Biochemist: Which surface does this minibinder cover on its target, an archaeal ArsR family transcriptional regulator?

The target is: MGLRLTLQNDEEVLLDLPLSEVAWNPATKQLITRELDDSEADLDALCDICDFFSNKRRVQILSHMVKNCNNSASFTDLLKVAVNPKYISDLVNRSSRRELIVKEGRGYSLSPLGLGSFLLLSLGTRRLIRETDSINDDDKSFEGQ

The starting binder is: SPQLFEFFQFYLEALLELFDEAVAANPGMGPGGRRRLADAAIRAARYNAGVFIADDDDPDYEDDYYAAFDDFERRIRAR

Here is the predicted structure of the unmutated complex.
Amino acid sequence: MGLRLTLQNDEEVLLDLPLSEVAWNPATKQLITRELDDSEADLDALCDICDFFSNKRRVQILSHMVKNCNNSASFTDLLKVAVNPKYISDLVNRSSRRELIVKEGRGYSLSPLGLGSFLLLSLGTRRLIRETDSINDDDKSFEGQ
Amino acid sequence: SPQLFEFFQFYLEALLELFDEAVAANPGMGPGGRRRLADAAIRAARYNAGVFIADDDDPDYEDDYYAAFDDFERRIRAR
């Protein structure tokens, strides 16, 4: 049994691949090669999203929005977590390049891309770290896969 | 920057909402307690007005930040 990366839109499978190279058949290798198309637009988007999430405070604020605000928060809701209003203004400014957070009236909501990228990075990496640490403990390896 | 100034306006409204919540959560708060709470909010707003002014590339907005802060101070003291 191995980890798989799966992305679906309802019943339409958009991406489905084993994360272990051992299980890669030629069709899987071809899919990965096509999906890792290093177009400037794809690399720019990936880097912009990664840069946005490379800050603990921003991740904590988004976590609060998802857990406690139904993916939508007033400025007051955000201020309760951020404490510093500059963190909120920086959050919204940095999210605007990819519309990760959108303004709705006097409040802010996670866009589909904002919510999706947050969940993939936050939950995906936490699960991957957990599984890698479990393997390392069993194999006495100090580094994950 | 109209976007940065709008964030400051939202910040001031949020301080008023938090003040109202704190007063409602503590019905035993006397006039002195309310005044101390308002004074703390005013100090925070004044400090952050300076921070937002320093960050704003457009010096034409400086008067807008001061006017918004002055209006906030009047509103919170009247509460």

Structural biologist: A largely helical patch, where target F75, L79 and P85 offer nonpolar surface beside polar T76 and S89 and basic K80, K86, K103 and R106. Binder helices 1 and 2 cover it. Every structure and binding effect here is computed, not measured.

Biochemist: Take binder substitutions L4→F and E13→D, in helix 1. L4 grazes target S89, and E13 rests against target R106. How does binding respond?

Structural biologist: Predicted strength is about the same, so the start remains our baseline. F4 only brushes target K86 and N93, while D13 forms a salt bridge with R106 without evident net benefit.

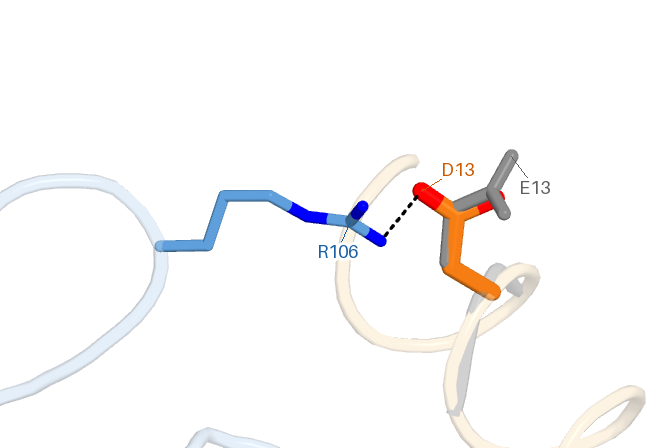
E13→D beside target R106, with the old side chain gray, the new one orange and the target blue. Dashes in these pictures mark polar contacts in a single prediction; the text counts only contacts that most of the models share.

Biochemist: In helix 1, L15 has no steady target contact, while L18 lies against target T76 and K80. Do L15→N and L18→F tighten or loosen the complex?

Structural biologist: They loosen the modelled complex greatly, leaving no reliable placement. Asparagine may destabilize the helix, or phenylalanine may fit poorly; the effects are inseparable.

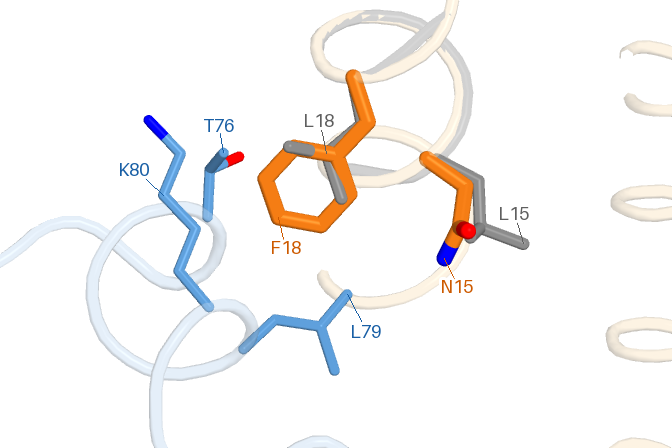
L18→F and L15→N overlaid on the baseline pose, with target T76, L79 and K80.

Biochemist: A14 in helix 1 touches target T76, and Y66 in helix 3 has no lasting target contact. Weaker or stronger with A14→S and Y66→R?

Structural biologist: Stronger in the prediction, and both enter the baseline. S14 hydrogen-bonds to T76, including its backbone, and to target R106, though E13 loses its packing there. R66 makes no steady contact. The small hydroxyl plausibly helps, but neither substitution is tested alone.

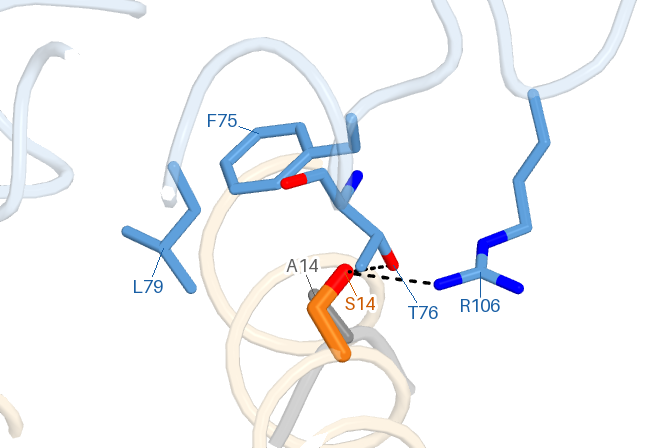
A14→S among target F75, T76, L79 and R106.

Biochemist: F10 in helix 1 meets target F75, K103 and R106, with a backbone hydrogen bond to R106. L18 covers target T76 and K80. What do F10→Q and L18→R do?

Structural biologist: Predicted binding falls sharply, with no dependable pose. Both replace nonpolar packing groups, and arginine brings positive charge near K80, so either could be responsible.

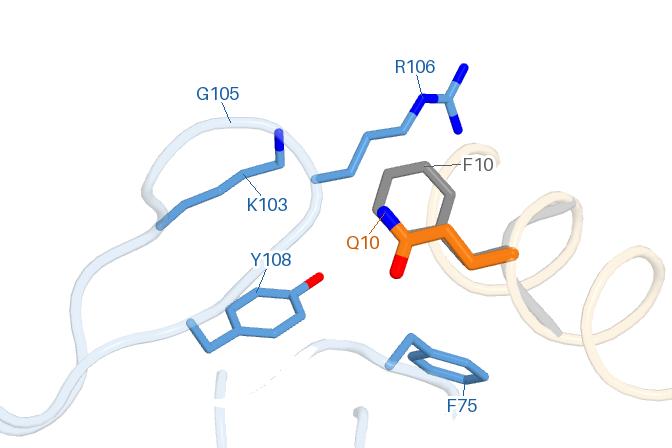
F10→Q with target F75, K103, R106 and Y108.

Biochemist: E13 now only skims target R106. Does E13→D alone tighten or loosen things?

Structural biologist: Neither; modelled binding hardly moves, and E13 stays. The shorter acid makes a salt bridge with R106, perhaps offset by the cost of shedding water.

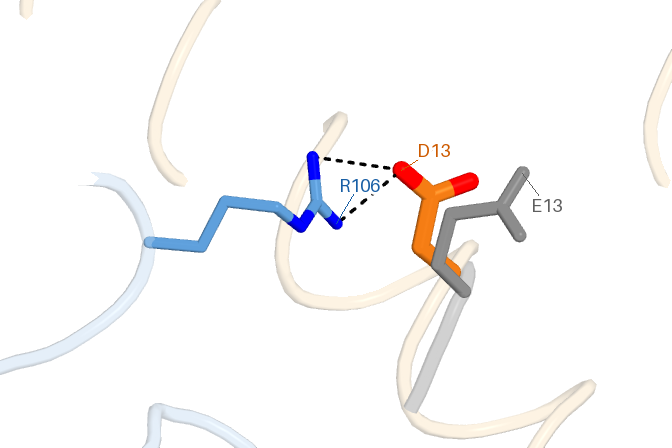
E13→D next to target R106.

Biochemist: Y11 in helix 1 sits on target F75, L79 and P85, and N48 in helix 2 also touches P85. Weaker or stronger with Y11→F and N48→V?

Structural biologist: Weaker, by prediction, and the pose is uncertain. The tyrosine hydroxyl might matter, or valine might suit the helix poorly; the contacts don't settle it.

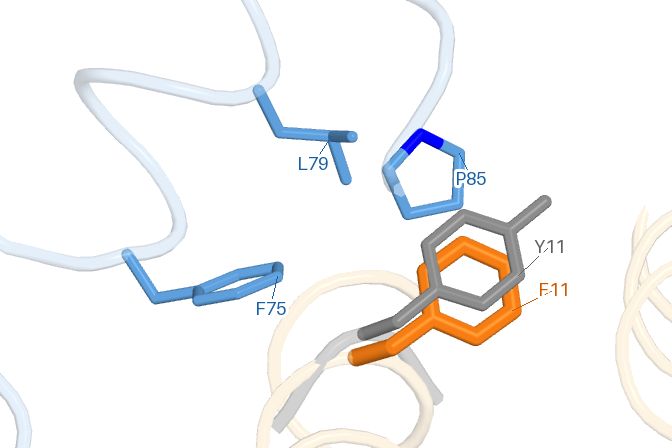
Y11→F against target F75, L79 and P85.

Biochemist: L15 now grazes target L79. What is the impact of L15→W?

Structural biologist: Expected binding strength drops steeply. No trustworthy pose emerges, so I can only suspect that the bulky indole lacks room.

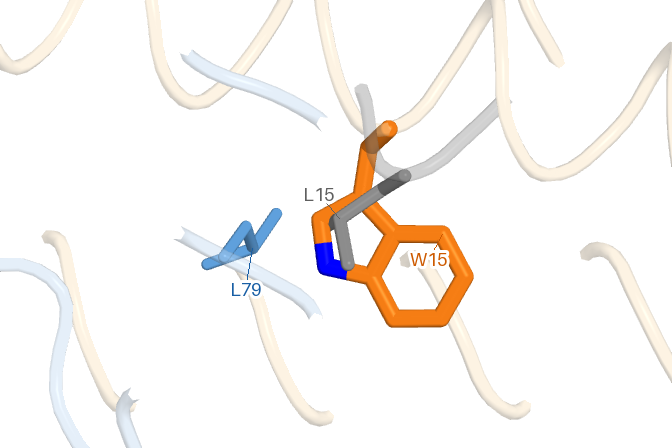
L15→W near target L79.

Biochemist: L4 brushes target K86 and S89. Does L4→E tighten or loosen the complex?

Structural biologist: It tightens the modelled complex and joins the baseline. E4 forms a salt bridge with K86 and a hydrogen bond to target N93. A carboxylate apparently suits these polar neighbours, which leucine and phenylalanine scarcely engage.

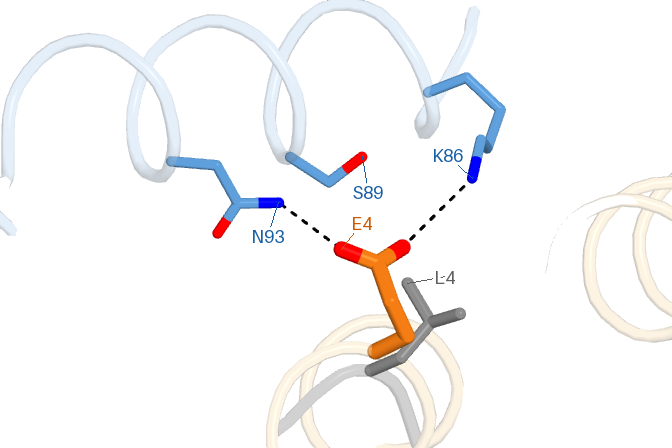
L4→E with target K86, S89 and N93.

Biochemist: N48 leans on target P85. Weaker or stronger with N48→W?

Structural biologist: Neither, as computed, so N48 remains. Tryptophan spreads over target N84, P85 and K86, but the extra coverage seems to add little.

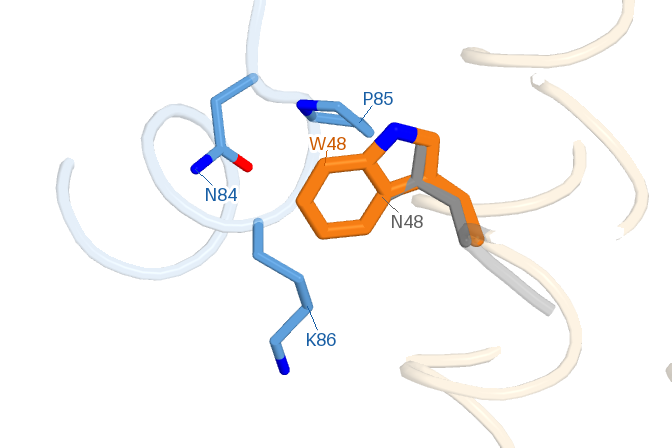
N48→W beside target N84, P85 and K86.

Biochemist: F7 in helix 1 contacts target S89, V92, N93 and Y108, and S14 hydrogen-bonds to target T76. How do F7→H and S14→N affect binding?

Structural biologist: Predicted strength decreases greatly, and the variant cannot be placed reliably. Histidine may be too polar, or asparagine too large beside T76.

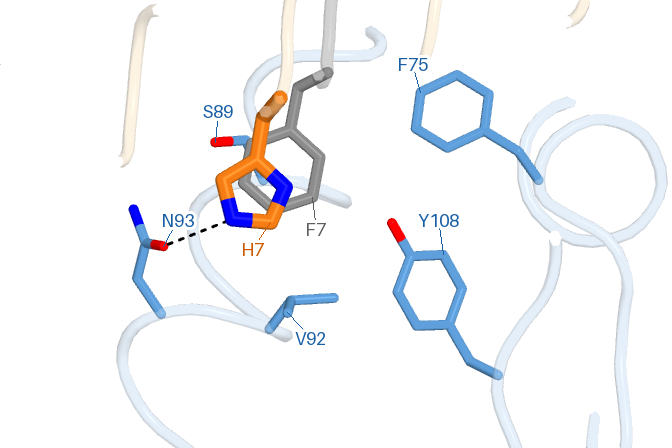
F7→H among target F75, S89, V92, N93 and Y108.

Biochemist: Starting from those same F7 contacts, does F7→I tighten or loosen the complex?

Structural biologist: It tightens the modelled complex greatly and becomes the baseline. I7 nestles against target F75 and S89, and binder E4 gains a hydrogen bond to S89. A compact nonpolar branch probably fits better than the ring, despite its narrower reach.

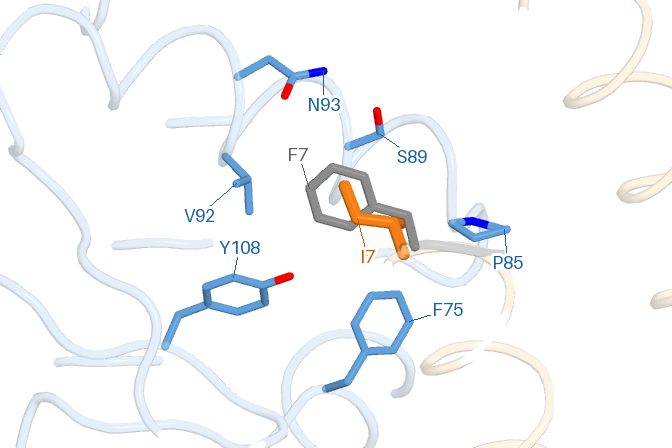
F7→I with target F75, S89, V92 and Y108.

Biochemist: With I7 against target F75 and S89, is the I7→K variant weaker or stronger?

Structural biologist: Much weaker in the prediction, with no settled pose. Lysine likely puts a charge where nonpolar packing is needed, on an already basic surface.

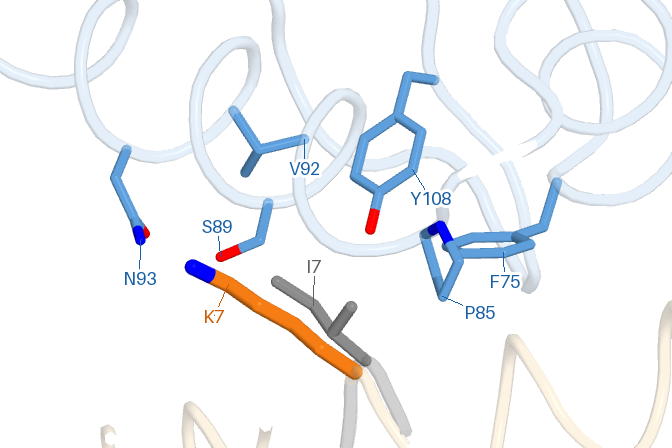
I7→K overlaid on the baseline pose, with target F75, S89, V92 and Y108.

Biochemist: E13 rests on target R106 again in this baseline. What does E13→D do here?

Structural biologist: Computed binding is essentially unaffected, so E13 is kept. D13 touches R106 and adds a salt bridge, yet the two acids appear interchangeable.

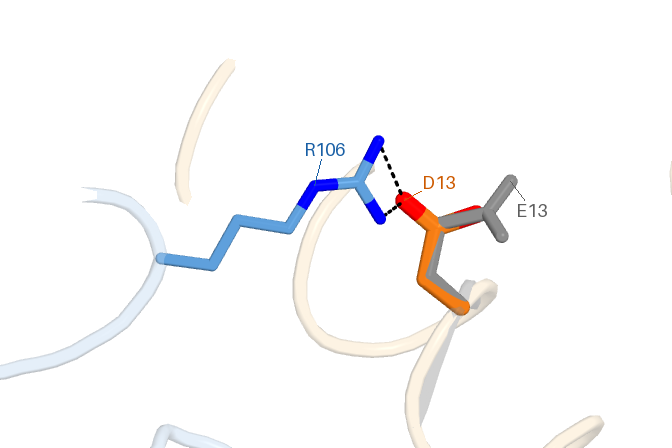
E13→D alongside target R106.

Biochemist: E4 bonds with target K86, S89 and N93, while F10 lies against target F75, K103 and R106. Tighter or looser with E4→L and F10→K?

Structural biologist: Far looser in the model. L4 merely grazes S89, and binder D55 loses its packing against K86. K10 keeps F75 and hydrogen-bonds to target Y108, but leaves K103 and R106. Undoing the earlier E4 gain probably hurts, and charge repulsion at position 10 may add to it.

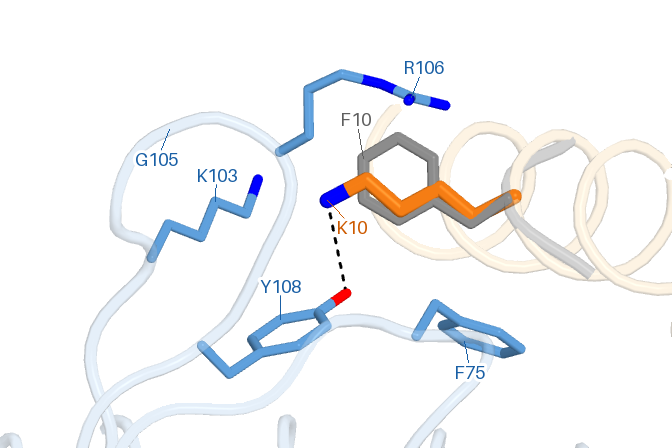
F10→K among target F75, K103, R106 and Y108.

Biochemist: L18 contacts target T76 and K80, and D55 in helix 2 forms a salt bridge with target K86. Weaker or stronger with L18→Y and D55→K?

Structural biologist: Much weaker, as predicted. Y18 touches target T76, L79 and K80 and hydrogen-bonds to the T76 and K80 backbones, while K55 hydrogen-bonds to target S89. But the D55 salt bridge disappears, as do those from binder E4 to K86 and binder E21 to K80. Those losses likely outweigh the new bonds, though neither substitution is isolated.

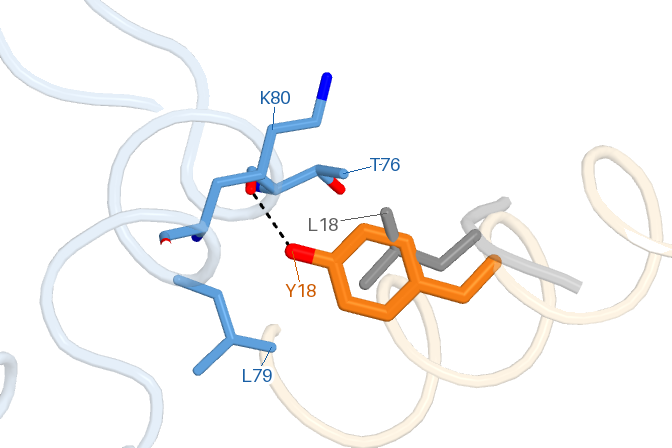
L18→Y beside target T76, L79 and K80.

Biochemist: In helix 2, V51 touches target K86, and F52 covers target P85 and K86. What is the effect of V51→D and F52→V?

Structural biologist: Predicted binding decreases sharply. D51 only skims target N84 and K86, V52 has no steady contact, and binder E4 loses its salt bridge. Nonpolar packing may hold K86 in position, which another acid apparently cannot replace.

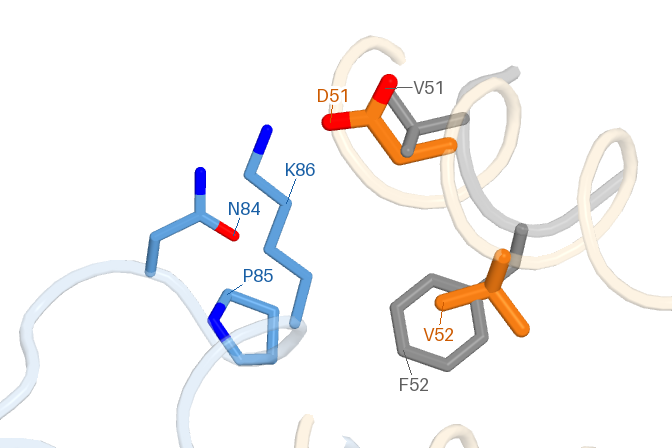
F52→V and V51→D with target N84, P85 and K86.

Biochemist: S14 sits against target T76 and hydrogen-bonds to it. Does S14→E tighten or loosen the complex?

Structural biologist: It loosens the modelled complex greatly. E14 contacts target F75, T76 and L79 and still hydrogen-bonds to T76, but no longer to its backbone. Binder I7 loses F75, while binder E17 and L18 lose T76. The longer side chain probably pushes its neighbours off the surface.

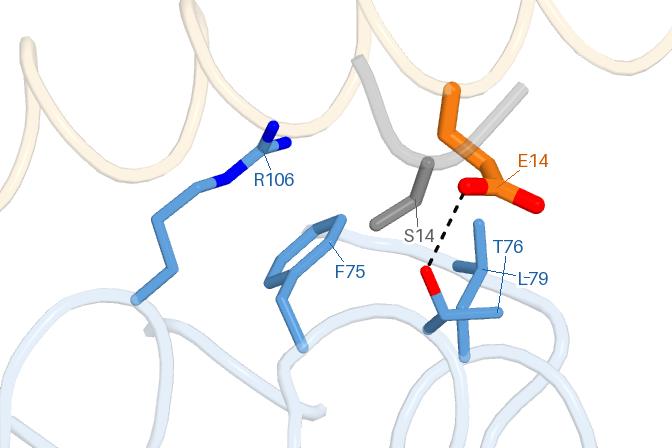
S14→E among target F75, T76, L79 and R106.

Biochemist: Which design comes out best overall?

Structural biologist: The one carrying L4→E, F7→I, A14→S and Y66→R. It is predicted to bind far better than the start, with a confidently modelled interface.

Its sequence is: SPQEFEIFQFYLESLLELFDEAVAANPGMGPGGRRRLADAAIRAARYNAGVFIADDDDPDYEDDYRAAFDDFERRIRAR

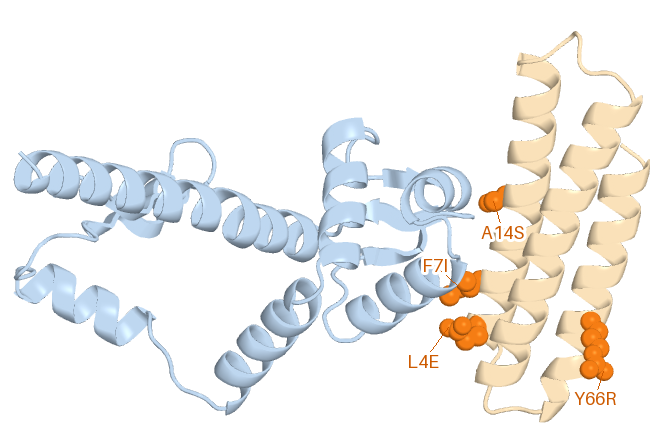
The final complex, with the target pale blue, the binder pale orange and side chains that differ from the start as orange spheres.

Biochemist: What does this target want from a binder?

Structural biologist: The predictions favor a nonpolar centre edged with acids. On binder helix 1, that means compact I7 and aromatic F10 and Y11 around target F75, with small S14 and aliphatic L18 at target T76. On helix 2, V51 and F52 supply nonpolar packing around target P85 and K86. Binder E4 and D55 pair with target K86, E6 with K103, E17 with R106, and E21 with K80. Position 13 takes either acid, and 48 tolerates tryptophan.

They disfavor lysine at binder position 7, glutamate at 14 and tryptophan at 15. Paired substitutions suggest, less firmly, avoiding polar residues at 10, rings or arginine at 18, lost packing at 51 and 52, and positive charge at 55. New contacts seem worthwhile only when the existing packing and salt bridges largely survive.